A binder for this site on a serine/threonine protein phosphatase from a Bacillota bacterium faces a mixed chemical problem. A target helix places aliphatic side chains beside a glutamate, while nearby loops present tyrosine rings and polar backbone groups.

Target sequence: MRVGGASDAGRVRKQNEDAFWFDERLLIVADGMGGHAAGDVAANLALNAARAAIAAESPGTGSREEVVRRAIAAANLEVYQRASGDPRLYGMGTTLTLAWIVEGRAVVGHVGDSRAYHATRERLLQLTADHSVVAELVRSGGLRESEAQFHPYRNLLTRAIGTAPHVEADVTSVDLGPGEALLLCTDGLTAVLDDAEIHRTLMEERDPQACALRLVEMANARGGPDNITAVVAVMEGR

Starting minibinder, 75 residues: GALYEIPFYLEDPALAAVIDEEVAPYRPNDDGIGRVVQQPGRPKFFRVVVRLKDFLPVLDEVRENGAEEIYVVKL

This is the structural model for those sequences.
């Protein structure tokens, strides 16, 4: 796997409360939220706890899907306990989306409204479902997709890391063929770029680091209204 | 059905009773759904539990009455 990532505060926010990590086997994005820089604390704490939990797992201790669920549960507990011990951090939380890649198979764990995509020459597929109020209403038939885009509550999550003692993660997997890509990103990207633009960029810029930088630049060119994070992996041909 | 908790903060805790009265139409029975409850040990922090179909109107009442630090937890 060739991998790259980029993050920027954007053109409006004063601070970047996104966190990210990547190596050849593990990609993580987190979108932190909370006042007084508590979002920065939540995002970094969740990311580091999930990384540590995955790094500590021995072969044969269960499926990678179960390991990912435990890693997300560990991240949730770390953030929740820190918030419970400090009134200035009350209500802090973060999204957490990770992809653990072994032998061309990615296991994706997800809480929140950050996203993971699988890109082939033919299509861009969103692997994650957004855990937002408006997205859940659309899926249930209580809101039209056209109404959700501009809804006053479009940024309210229904699941986040650290806001409750327990959280249910979505876990899925995908096989990566040669030249196929994964993108993990926070909503600062997807708020201003559509799927066609993202897909074209992933297929045209084959260097993952250059691609991640290009996606962040494109989002900033559209006004950069929020923190922007993109982590890109490309499966090598051989 | 799925249930959602809406935690929030009130600078004036007396407004909790106002919100509780305003969300009474979304209280289907005596099971605690649609009731504004103070969080234990936190005198300015409250919560209300709702079903998805009532989420938007209840959130509107919570916000209109000056609630801050609003977030959502799927139960």
């Amino acid at each position: 796997m060739r991998v790259g990532g980029a993050s920027d505060a954007g053109r409006v926010r004063k601070q970047n409360e996104d966190a990210f990590w990547f190596d050849e086997r593990l990609l993580i994005v987190a979108d932190g939220m909370g006042g007084h820089a508590a979002g920065d604390v939540a995002a970094n704490l969740a990311l580091n706890a999930a990384r540590a939990a995955i790094a500590a797992e021995s072969p044969g201790t269960g499926s990678r899907e179960e390991v990912v669920r435990r890693a997300i549960a560990a991240a949730n507990l770390e953030v929740y306990q820190r918030a419970s011990g400090d009134p200035r951090l009350y209500g802090m939380g973060t999204t957490l989306t990770l992809a653990w890649i072994v032998e061309g198979r990615a296991v994706v764990g997800h809480v929140g409204d950050s996203r993971a995509y699988h890109a082939t020459r033919e299509r861009l597929l969103q692997l994650t479902a957004d855990h937002s109020v408006v997205a859940e209403l659309v899926r249930s038939g209580g809101l039209r997709e056209s109404e959700a885009q501009f809804h006053p509550y479009r940024n309210l999550l229904t699941r986040a890391i650290g806001t409750a003692p327990h959280v249910e993660a979505d876990v899925t997997s995908v096989d990566l063929g040669p030249g196929e890509a994964l993108l993990l990103c926070t909503d600062g990207l997807t708020a201003v770029l559509d799927d066609a633009e993202i897909h074209r960029t992933l297929m045209e810029e084959r260097d993952p680091q250059a691609c991640a930088l290009r996606l962040v630049e494109m989002a900033n060119a559209r006004g950069g209204p929020d923190n922007i994070t993109a982590v890109v992996a490309v499966m090598e041909g051989r | 059905g799925a249930l959602y908790e809406i935690p929030f903060y009130l600078e004036d805790p007396a407004l909790a009773a106002v919100i509780d009265e305003e969300v009474a139409p979304y209280r289907p029975n005596d099971d605690g759904i649609g009731r504004v409850v103070q969080q234990p040990g936190r005198p300015k922090f409250f919560r209300v539990v709702v079903r998805l179909k009532d989420f938007l109107p209840v959130l509107d009442e919570v916000r209109e009455n000056g609630a801050e630090e609003i977030y959502v937890v799927k139960l």

All structures and outcomes here come from computational prediction, not from an assay. Each mutant is compared with the parent sequence, meaning the best design so far. Residues cited from Tyr90 upward belong to the target, and the rest to the binder.

## Leu52Met

Predicted binding after Leu52Met is worse than that of the parent sequence. Leu52, in the binder's second helix, rests against target Leu137. The mutant cannot be placed reliably on the target, so its contacts offer no explanation.

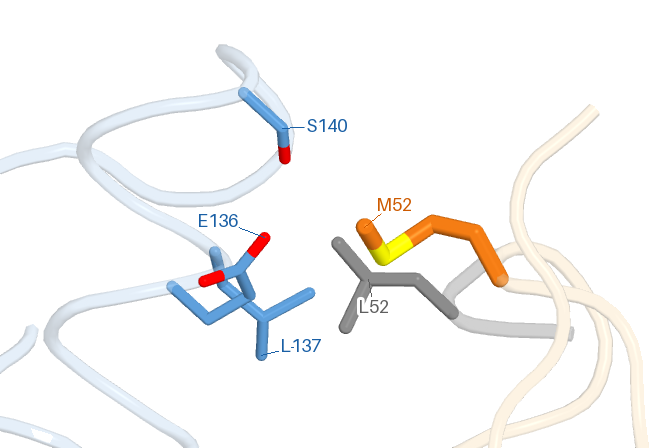
Leu52Met near target Glu136, Leu137 and Ser140, with the old side chain gray, the new one orange and target residues blue. The close-ups each come from a single predicted structure, whose polar contacts are dashed; the discussion ignores those that don't recur across predictions.

## Lys74Asn

For the Lys74Asn mutant, computed affinity declines. Lys74, in the third strand, forms a salt bridge with target Glu136 and a backbone-to-backbone hydrogen bond with Thr158, although it lies near the like-charged Arg159. The mutant's pose is uncertain, but losing the salt bridge may outweigh any relief from repulsion.

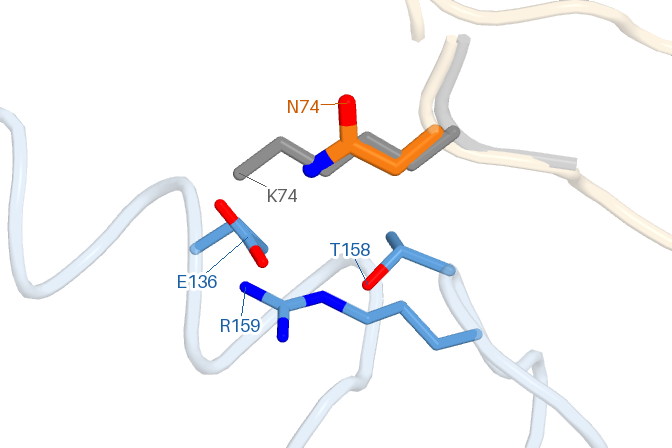
Lys74Asn with target Glu136, Thr158 and Arg159.

## Pro7Arg

The predicted change in binding for Pro7Arg is a large increase. Proline in the first strand only grazes target Tyr90, whereas arginine hydrogen-bonds to the backbone of Thr163. Binder Phe55 also gains contact with Leu156. The long donor side chain plausibly adds an anchor that proline cannot supply. Arg7 is carried forward.

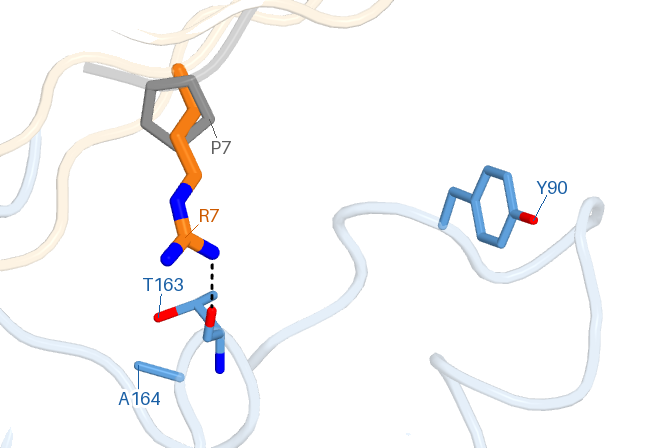
Pro7Arg with target Tyr90, Thr163 and Ala164.

## Val72Asp

For Val72Asp, binding is expected to deteriorate sharply. Val72, in the third strand, lies against target Leu156 and Thr158. No dependable pose emerges with aspartate; the cost of stripping water from a carboxylate in this largely nonpolar setting is a likely cause.

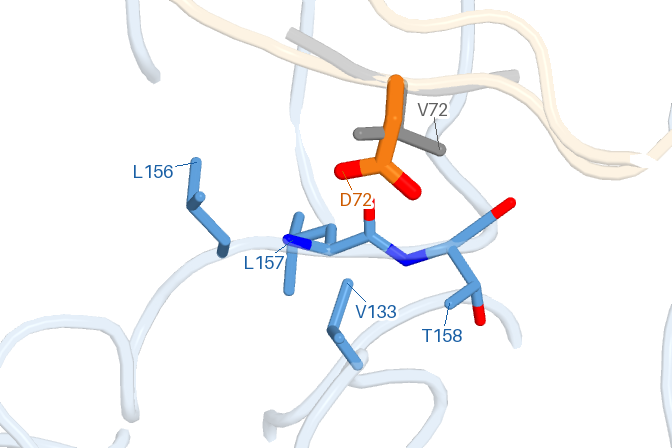
Val72Asp with target Val133, Leu156, Leu157 and Thr158.

## Val72Met

Modelled binding after Val72Met is far worse than that of the parent sequence. Methionine keeps target Thr158 and reaches Val133 and Leu157, but both it and binder Phe55 lose Leu156. The longer chain may disturb neighboring packing despite being hydrophobic.

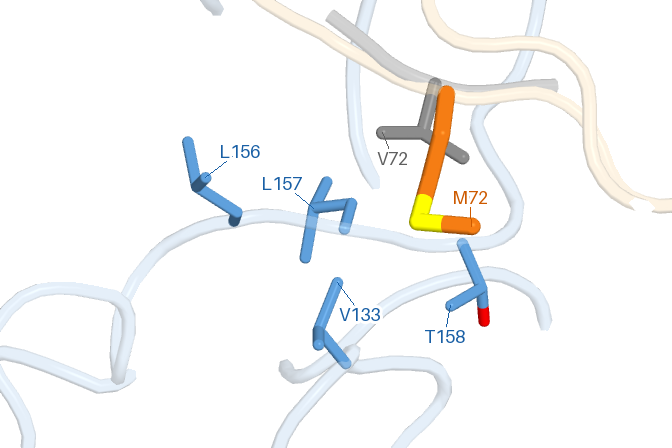
Val72Met with target Val133, Leu156, Leu157 and Thr158.

## Tyr71Gln

For the Tyr71Gln mutant, predicted affinity improves. Tyrosine in the third strand leans on target Gly91 and Thr163. Glutamine retains the Thr163 contact and hydrogen-bonds to the Gly91 backbone, suggesting that an amide suits this loop.

Elsewhere, Phe55 meets target Thr158, and the backbones of Leu59 and Asp60 bond to Tyr153. Phe55 and Val72 lose Leu156, and Val73 loses Ala164, so the benefit may partly reflect a broader resettling. Gln71 joins Arg7 in the parent sequence.

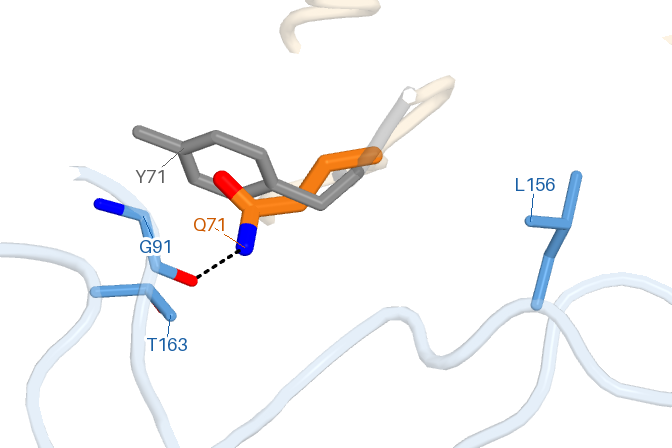
Tyr71Gln with target Gly91, Leu156 and Thr163.

## Arg63Asp

Arg63Asp produces essentially no change in computed binding. Arginine in the second helix hydrogen-bonds to target Tyr153, while aspartate simply rests against it. The backbone bonds from Leu59 and Asp60 to Tyr153 also disappear, as does the contact of Phe55 with Thr158. The contacts do not explain why these losses are tolerated. Arg63 stays.

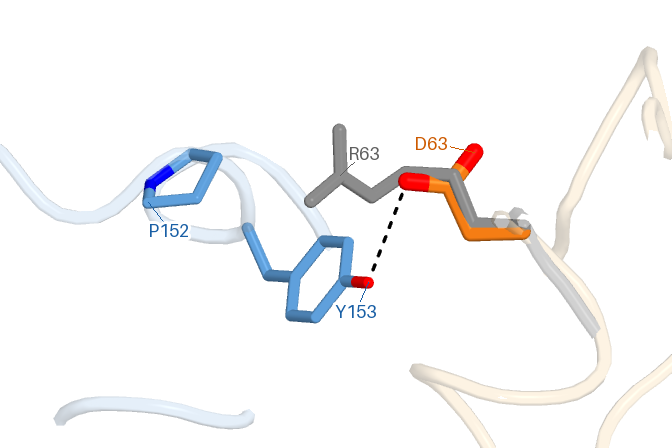
Arg63Asp with target Pro152 and Tyr153.

## Val72Leu

For Val72Leu, binding is expected to remain about the same. Valine now touches target Val133 and Thr158; leucine touches Val133 and Leu156. Binder Leu59 gains Val133, while Tyr4 loses its hydrogen bond to Glu136. These changes may cancel, and a branched aliphatic residue seems easier to accommodate than methionine or aspartate, though those were tried in an earlier parent. Val72 stays.

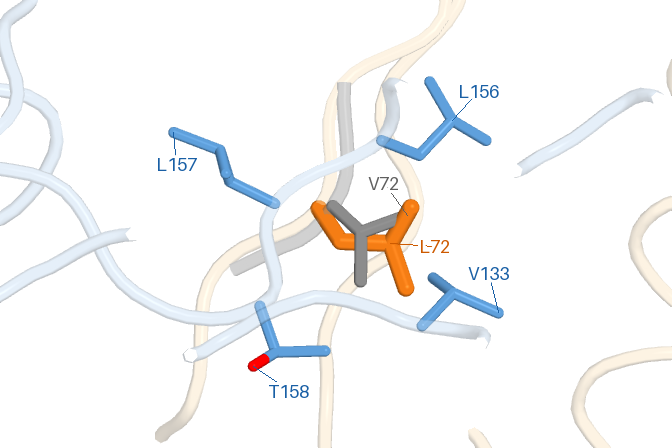
Val72Leu with target Val133, Leu156, Leu157 and Thr158.

## Tyr4Arg

Predicted binding after Tyr4Arg is far worse than that of the parent sequence. Tyr4, in the first strand, hydrogen-bonds to target Glu136 and packs against both it and Thr158. Arginine could in principle pair with glutamate, but the mutant has no trustworthy pose. Charge apparently cannot replace the combination of ring and hydroxyl.

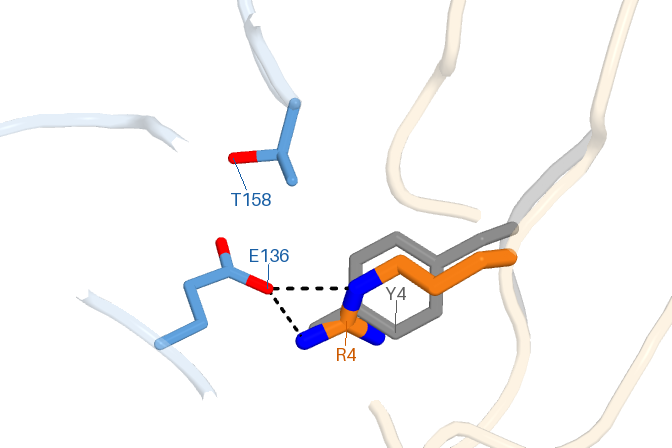
Tyr4Arg with target Glu136 and Thr158.

## Asp60Met

For the Asp60Met mutant, modelled affinity declines. Asp60, in the second helix, hydrogen-bonds to target Tyr153 through both side chain and backbone, whereas methionine scarcely reaches it. The Leu59 bond to Tyr153 and the Phe55 contact with Thr158 also go. A short polar acceptor probably suits this tyrosine better.

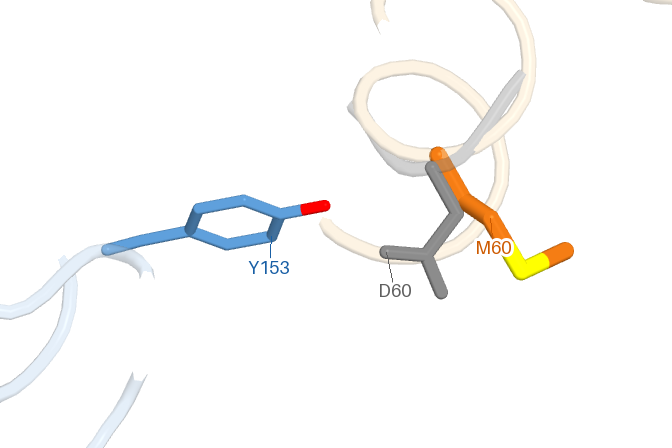
Asp60Met with target Tyr153.

## Leu52Lys

The computed change in binding for Leu52Lys is a large decrease. Lysine gives up target Leu137 and only brushes Ser140. Further away, Phe55 loses Thr158, Gln71 loses Thr163, and Leu59 loses its bond to Tyr153. Together with the methionine result, this suggests that both the shape and the nonpolar character of leucine matter.

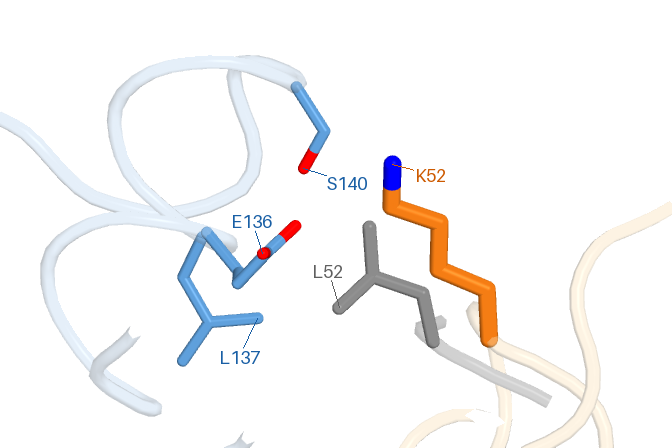
Leu52Lys with target Glu136, Leu137 and Ser140.

## Val73Lys

For Val73Lys, binding is expected to deteriorate greatly. Valine in the third strand lightly touches target Thr158, Thr163 and Ala164. Lysine packs against Ala164, but Phe55 loses Thr158, and the Leu59 and Asp60 backbones lose their bonds to Tyr153. Accommodating a long, charged chain here may shift the binder's helix.

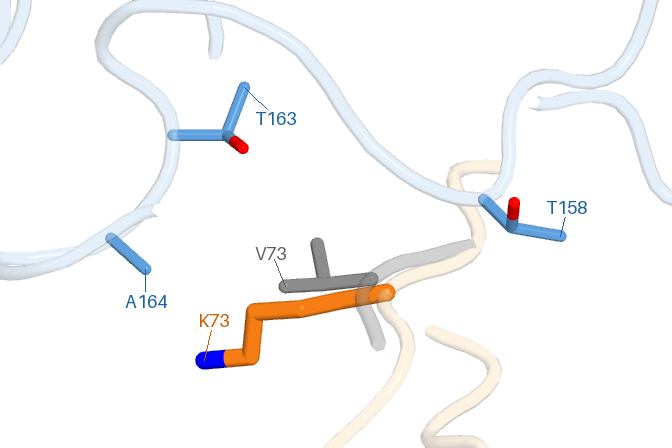
Val73Lys with target Thr158, Thr163 and Ala164.

## Arg42Asn

Modelled binding after Arg42Asn is weaker than that of the parent sequence. Arg42, in a binder loop, lies against target Tyr90, which the shorter asparagine hardly touches. Binder Phe45 picks up contact with that ring, while Phe55 loses Thr158. Arginine's reach and flat guanidinium group may cover the tyrosine better.

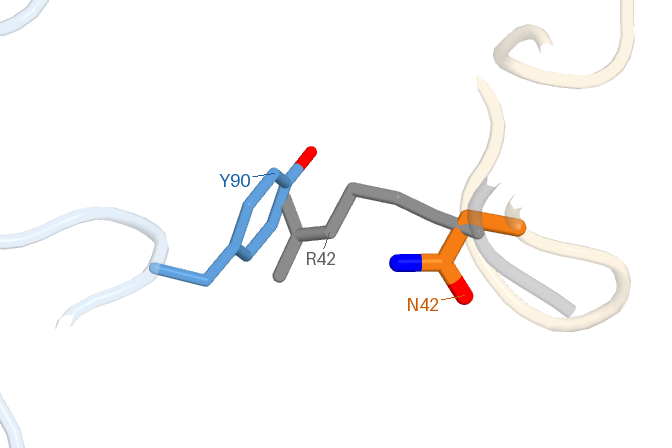
Arg42Asn with target Tyr90.

## Leu59Tyr

For the Leu59Tyr mutant, predicted affinity falls. Either residue at this second-helix position contacts target Tyr153 and Leu156, but with tyrosine the backbone bonds from positions 59 and 60 to Tyr153 vanish. Phe55 and Val72 trade Thr158 and Val133, respectively, for Leu156, and Leu56 gains His151. The bulkier ring seems to rearrange packing at the expense of hydrogen bonding.

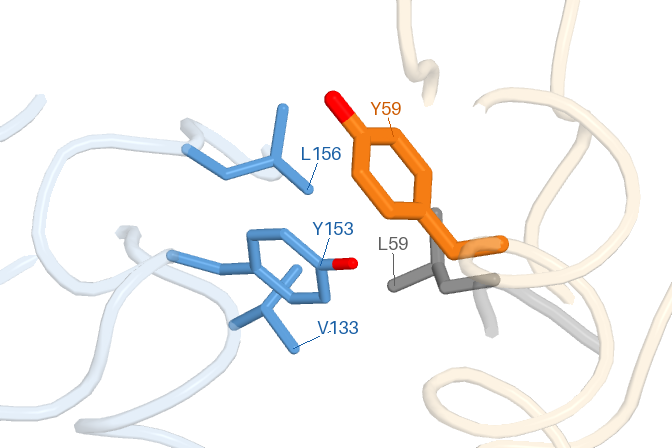
Leu59Tyr with target Val133, Tyr153 and Leu156.

## Phe55Ile

The predicted change in binding for Phe55Ile is a large increase. Phenylalanine in the second helix contacts target Val133, Leu137 and Thr158; isoleucine keeps only Val133 and Leu137. Contacts alone do not explain the gain, although a smaller, branched side chain may fit these aliphatic neighbors more comfortably. Ile55 is retained.

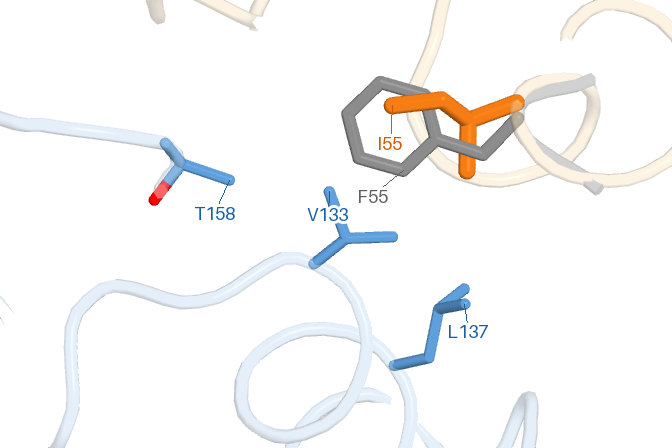
Phe55Ile with target Val133, Leu137 and Thr158.

## What the target asks of a binder

The best design overall is Pro7Arg + Phe55Ile + Tyr71Gln, with predicted binding far better than that of the start.

Final sequence: GALYEIRFYLEDPALAAVIDEEVAPYRPNDDGIGRVVQQPGRPKFFRVVVRLKDILPVLDEVRENGAEEIQVVKL

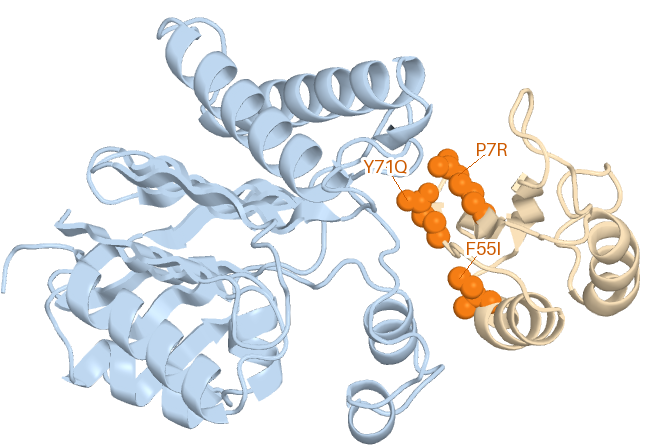
The final complex, with the target pale blue, the binder pale orange and side chains that differ from the start as orange spheres.

The predictions favor branched aliphatic side chains against the target's nonpolar surface: Leu52 and Ile55 on the helix bearing Val133 and Leu137, Leu59 against Tyr153 and Leu156, and valine or leucine at position 72. Leu56 shares this packing but is untested.

Around them, the predictions favor hydrogen bonds from binder Tyr4 to Glu136, Asp60 to Tyr153, and Arg7 and Gln71 to the backbones of Thr163 and Gly91. They also prefer Arg42 beside Tyr90 and Lys74 beside Thr158, although the lysine's salt bridge is absent from the final model. Position 63 accepts either arginine or aspartate.

They disfavor lysine at 52 or 73, aspartate at 72, arginine at 4, methionine at 52, 60 or 72, aromatic bulk at 55 or 59, and shortening 42 or 74 to asparagine.